Student: This site has a phenylalanine on the face of a helix, with charged residues to either side. The target is an Immunity protein 30 domain-containing protein from Bacillota, possibly just one domain of it.

Target: MDINIEAKKLKDNRLLKTEEEIRNFEQAVENIISMKDVNNIKYLCLGFDDSTEHDEVMFGLIHAIESYDKMFGAEEALAKLAEAIPDMYPHAKEWVKVLHKRILNDAPSRKIYVKVISNSDSSIKKTVIDLFSDIMEKNPSKFEMAVNEFLAGLN

Starting binder, a 66-residue minibinder: MTEQERKYRREAFRYLWRFEEENGYLEYEKAEAAIEEMVALFLSGAIDPFADDAADDIEELIRRYQ

How do they meet?

Tutor: That phenylalanine is the target's F59, and the binder's first helix covers it with F13, L16 and W17. Binder arginines pair with target glutamates on one side, while a loop and the second helix reach the other. All structures and outcomes here are computed, not measured, so real binding may differ.

Student: With the starting binder as the current lead, what does R10Y/R14K do?

Tutor: The model finds it much less likely to bind. In the first helix, binder R10 forms salt bridges with target E19 and E26 and lies against I22 and V57, while binder R14 rests on target E56. Tyrosine removes a positive charge from this acidic patch, a plausible cost, but the variant has no reliable placement from which to read new contacts.

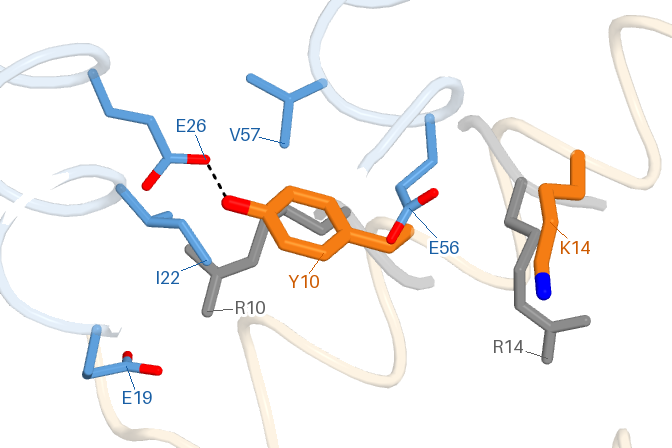
Binder substitutions R10Y/R14K near target E19, E26 and E56, with old side chains gray, new ones orange and target residues blue. Throughout, dashed lines are the polar contacts of just the one model drawn; the discussion ignores those that don't recur across predictions.

Student: And R10H/R14Y, at the same positions?

Tutor: Binding is predicted to be far less likely, with no dependable pose. Histidine is shorter than arginine and mostly neutral, and tyrosine is uncharged, so both positive charges facing the target's glutamates are largely gone.

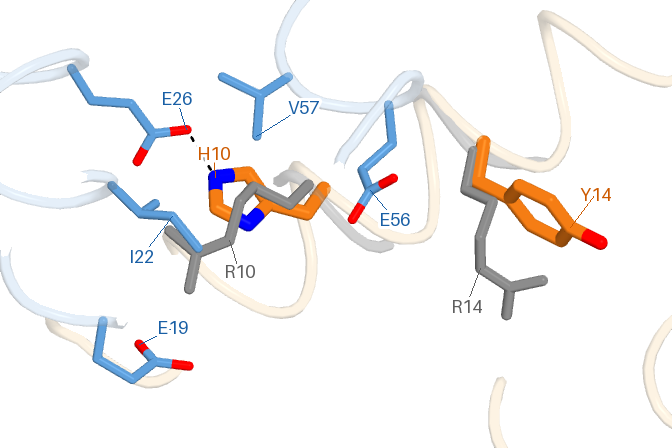
R10H/R14Y beside target E19, I22, E26, E56 and V57.

Student: What about R6Y/G24S?

Tutor: That variant is less likely to bind, by the model, and its position is uncertain. Tyrosine cannot reproduce the salt bridge from binder R6, in the first helix, to target E30. Binder G24 has no steady target contact, though replacing a loop glycine can strain the backbone. Either could matter.

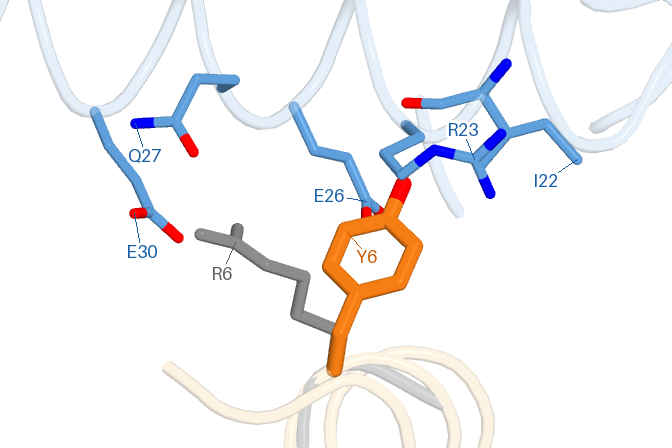
R6Y overlaid on the current lead's pose, near target E26, Q27 and E30.

Student: How does E3A/F13A fare?

Tutor: Its predicted chance of binding drops sharply, and no clear pose emerges. Binder E3 pairs with target R23 but also sits near the like-charged E19. Binder F13 covers target F59, G60 and H63, and alanine probably leaves that central surface poorly filled.

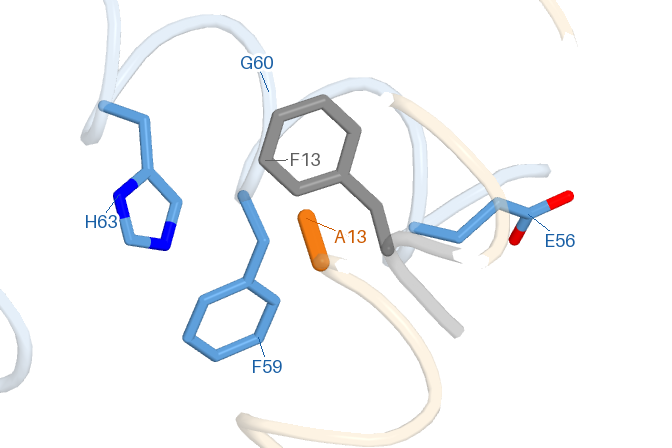
F13A beside target E56, F59, G60 and H63.

Student: What happens with F13I/E32N?

Tutor: The model rates it less likely to bind. Binder I13 touches target E56 and F59, losing G60 and H63. Isoleucine branches close to the backbone, which may suit this spot poorly. Position 32, in the binder's second helix, only grazes target H63 before and after. Binder R6 gains a salt bridge to target E26, but the current lead stays.

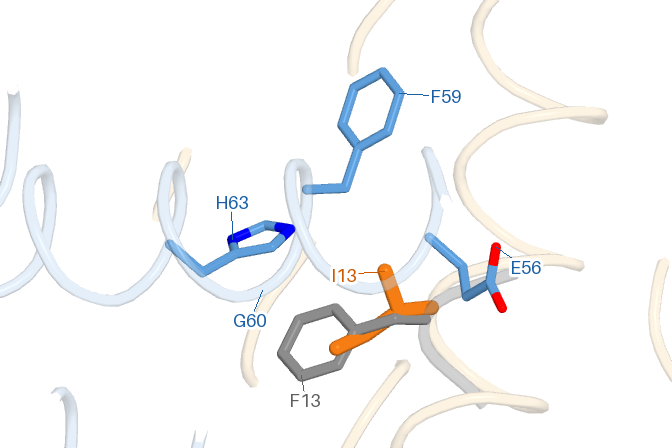
F13I with target E56, F59, G60 and H63.

Student: And R10Q/E20K?

Tutor: Much less likely to bind, says the model, which cannot place it reliably. Glutamine lacks the charge that binder R10 offers target E19 and E26. Binder E20, in the first helix, pairs with target R102, where lysine would bring like charges together. Both substitutions remove salt bridges, so neither can be singled out.

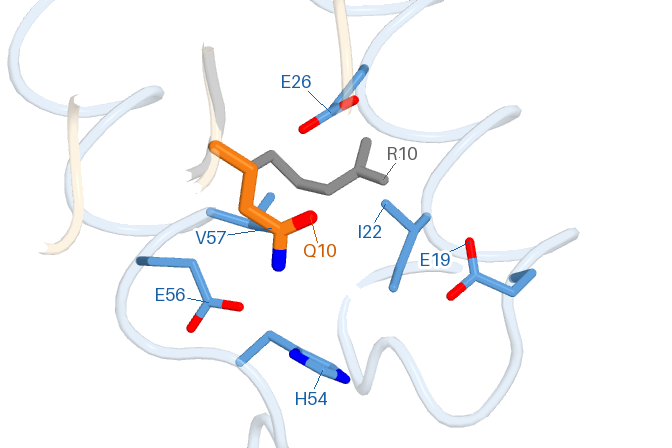
R10Q overlaid on the current lead's pose, near target E19, I22, E26 and V57.

Student: What does R10K/Y28D give?

Tutor: A variant predicted to be far less likely to bind, with no settled pose. Lysine keeps the charge at binder position 10 but loses arginine's flat, hydrogen-bonding tip. Binder Y28, in the second helix, lies against target E66 and S67, and aspartate would replace its ring with a negative charge beside that glutamate.

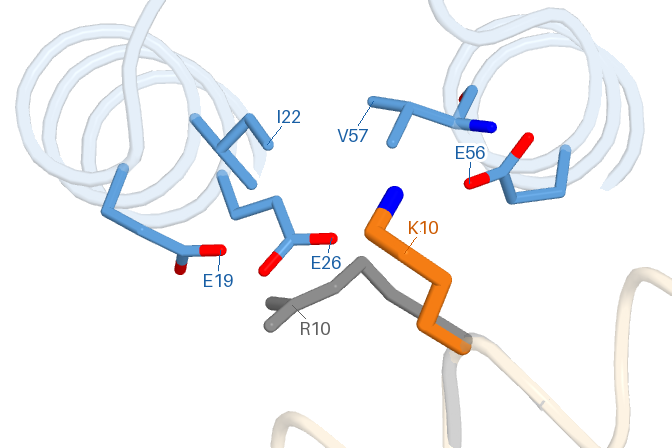
R10K overlaid on the current lead's pose, among target E19, I22, E26, E56 and V57.

Student: How about E21D/E32L?

Tutor: By the model, binding becomes much less likely, and the placement is unreliable. Binder E21 only brushes target K142, as binder E32 does target H63. Such light contacts do not explain so large a loss.

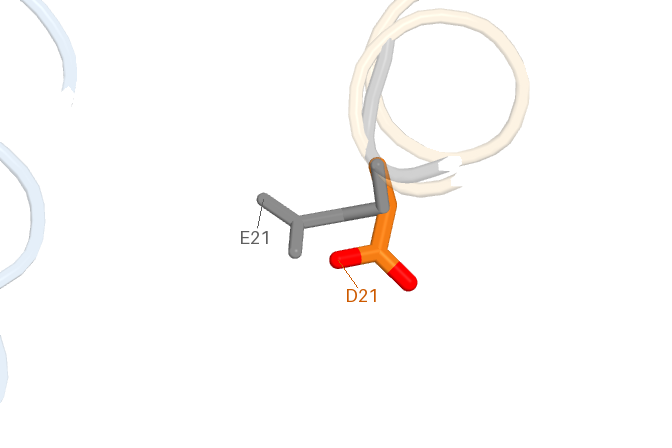
E21D overlaid on the current lead's pose, with no target residue close enough to be drawn.

Student: What comes of F13E/Y28D?

Tutor: The model makes it far less likely to bind and finds no trustworthy pose. Two binder rings become acids, one over target F59 and G60, the other beside target E66. Burying charge against a nonpolar surface and crowding like charges are both plausible penalties.

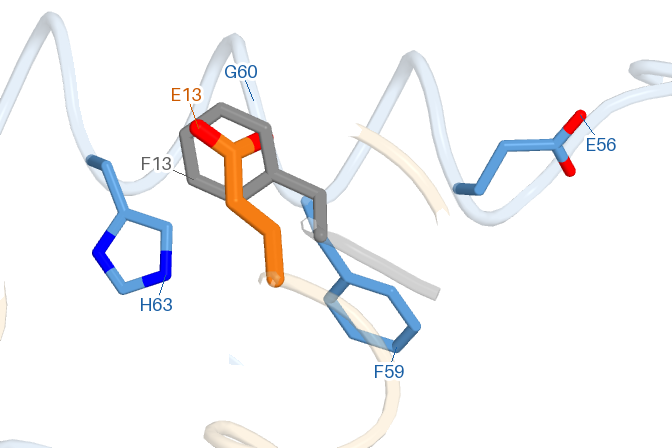
F13E near target E56, F59, G60 and H63.

Student: And L16Y/W17I?

Tutor: Predicted binding is much less likely, without a clear pose. Binder L16 touches target F59, while binder W17 spans target F59, W95 and V98. Isoleucine probably cannot cover that broad hydrophobic patch, and tyrosine may crowd the space leucine occupies.

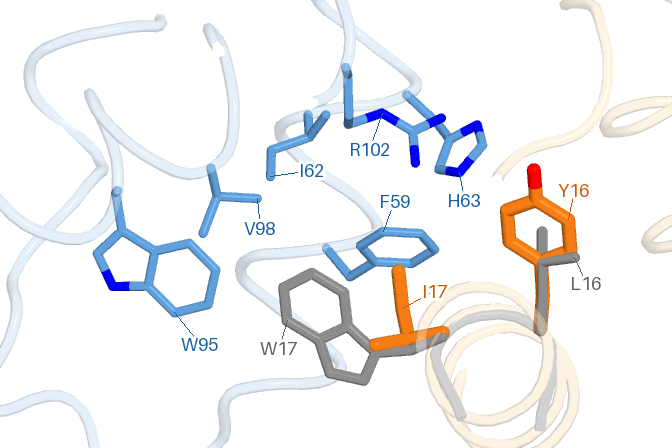
L16Y/W17I overlaid on the current lead's pose, near target F59, W95 and V98.

Student: Where does R6H/Y28Q land?

Tutor: It is far less likely to bind, according to the model, which leaves its position unresolved. Histidine is a poor stand-in for binder R6 opposite target E30, and glutamine offers less surface than binder Y28 to target E66 and S67. Their separate effects are unknown.

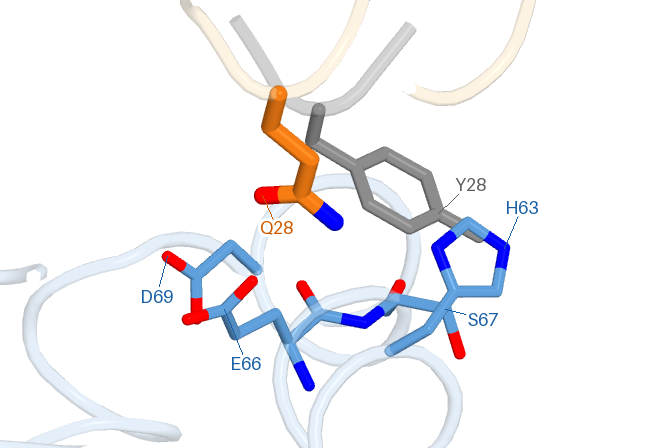
Y28Q beside target H63, E66, S67 and D69.

Student: What does F13L/A31S do?

Tutor: It is much more likely to bind, by the model, and becomes the current lead. Binder L13 keeps target F59 and G60 but lets go of H63. In the second helix, binder A31 just reaches target H63, and S31 lightly meets R102 as well. Leucine may fit over G60, which has no side chain, better than a rigid ring or isoleucine does, and serine adds a hydroxyl near polar partners. The credit belongs to the pair.

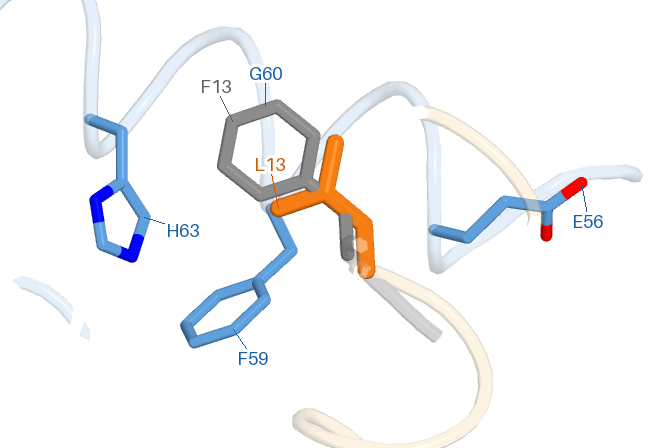
F13L with target E56, F59, G60 and H63.

Student: What about R10K alone on this lead?

Tutor: The model judges it far less likely to bind. Here binder R10 pairs with target E26 and lies against I22, E26 and V57. Lysine keeps the salt bridge but loses the packing. This substitution stands alone, so it suggests that arginine's shape matters as well as its charge, consistent with every earlier replacement there.

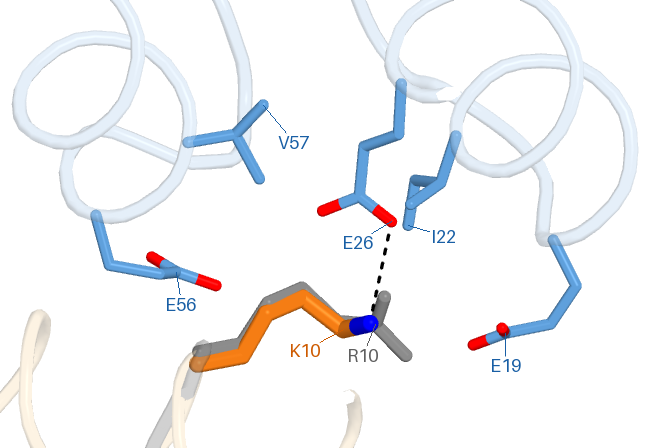
R10K among target E19, I22, E26, E56 and V57.

Student: And L16Y/W17L?

Tutor: The modelled likelihood of binding falls steeply, and no reliable pose remains. Binder W17 in this lead reaches target D55, F59, W95 and V98, and leucine, like isoleucine, is probably too small for that. Both variants also put tyrosine in place of binder L16 beside target F59, so tryptophan's role is not isolated.

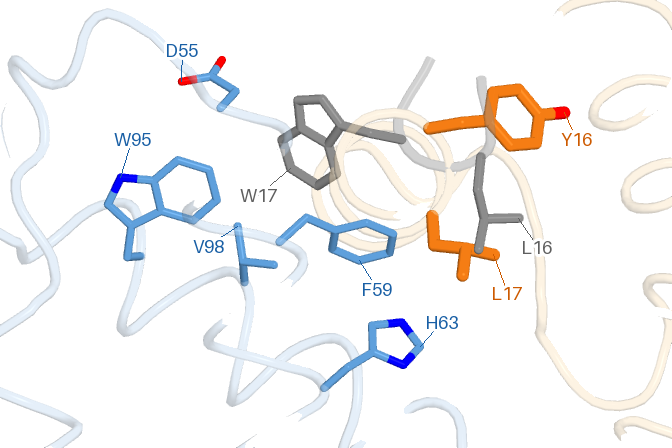
L16Y/W17L overlaid on the current lead's pose, near target D55, F59, W95 and V98.

Student: How does R6L/L16F turn out?

Tutor: Much less likely to bind, in the prediction. Binder L6 has no steady target contact, so the salt bridge to target E30 is gone. Binder F16 still touches target F59, as leucine does, but its extra bulk finds no new partner. Lost charge pairing, a poorer fit or both could be responsible.

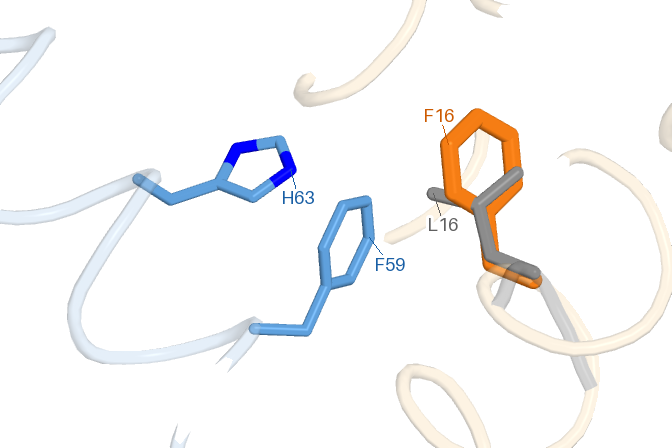
L16F beside target F59 and H63.

Student: What is the effect of E27T?

Tutor: The model finds it more likely to bind, and it is carried forward as the current lead. Binder E27, in the loop, has no steady target contact, whereas T27 lightly touches target R102 and D106. Binder E20 also settles against target F59. Removing a negative charge near D106 may help, and threonine often caps the start of a helix well.

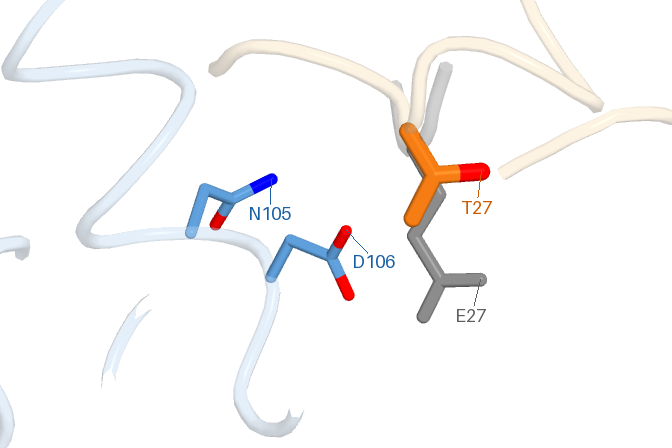
E27T near target N105 and D106.

Student: And R6E/Y28W?

Tutor: Binding is less likely, by the model. Binder E6 trades the salt bridge with target E30 for like charges at E26 and E30. Binder W28 keeps tyrosine's contacts with target H63, E66 and S67, adding K70 and a hydrogen bond to the H63 backbone, while binder E20 slips off target F59. Repulsion may outweigh the added contacts, but tryptophan is not tested alone.

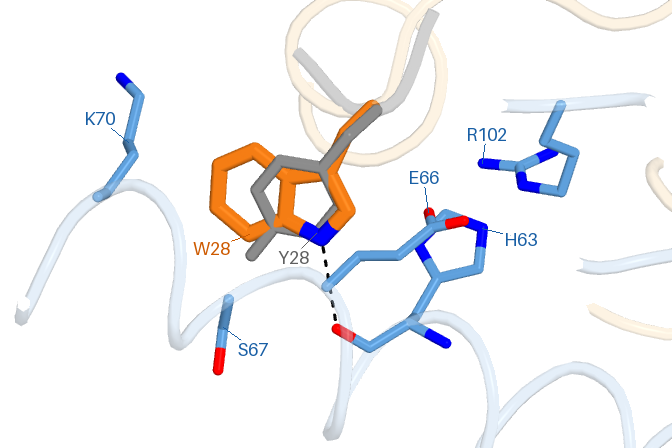
Y28W with target H63, E66, S67, K70 and R102.

Student: What happens with E29D/I35L?

Tutor: This variant is predicted to be more likely to bind and takes over as the current lead. Both positions are in the binder's second helix. In the previous lead E29 has no steady contact, while D29 forms a salt bridge with target K70. I35 only skims target H63, while L35 rests against it.

Nearby, binder L26 gains a backbone hydrogen bond to target N105, binder Y28 shifts from target H63 and S67 to R102 and I103, and binder E32 stops packing against H63. The region seems to reseat, and neither substitution can claim that alone.

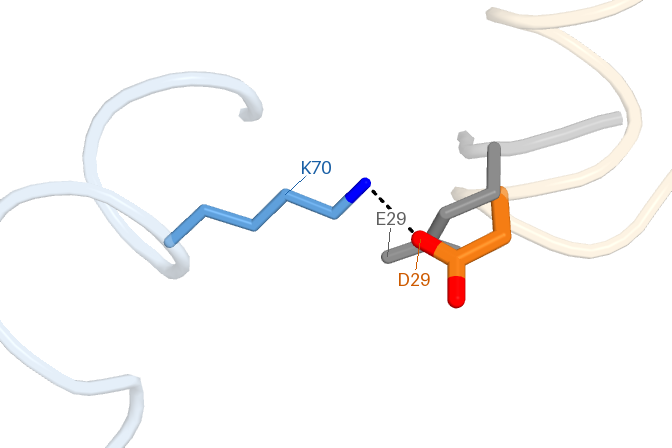
E29D beside target K70.

Student: Which design is best overall?

Tutor: That one, carrying F13L/E27T/E29D/A31S/I35L. By the model it is far more likely to bind than the starting binder, and its interface is predicted with confidence.

Final binder: MTEQERKYRREALRYLWRFEEENGYLTYDKSEAALEEMVALFLSGAIDPFADDAADDIEELIRRYQ

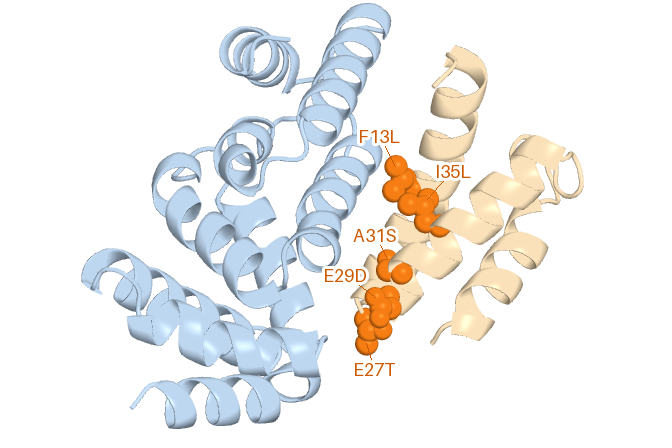
The final complex, with the target pale blue, the binder pale orange and side chains that differ from the start as orange spheres.

Student: So what does this target want from a binder?

Tutor: The predictions favor a hydrophobic center around target F59, with binder L13 over F59 and G60, L16 alongside, and a broad W17 reaching W95 and V98. On the acidic side they favor arginines, with binder R6 opposite target E30, R14 against E56, and R10 both pairing with E26 and covering I22 and V57. The evidence for R10 is the most direct.

On the other side, the favored design has binder acids E20 and D29 facing target R102 and K70. Binder Y25 lies along target V98, K101, R102 and N105, and Y28 against E66, R102, I103 and D106, with a small neutral T27 between them. Target H63 takes hydrogen bonds from binder S31 and E32 and a nonpolar contact from L35.

The predictions argue against replacing binder R10, even with lysine. More tentatively, since these substitutions come in pairs, they disfavor losing the positive charge at binder position 6, putting alanine, isoleucine or an acid at 13, enlarging 16, shrinking 17, reversing the charge at 20, and trading the ring at 28 for a smaller polar side chain.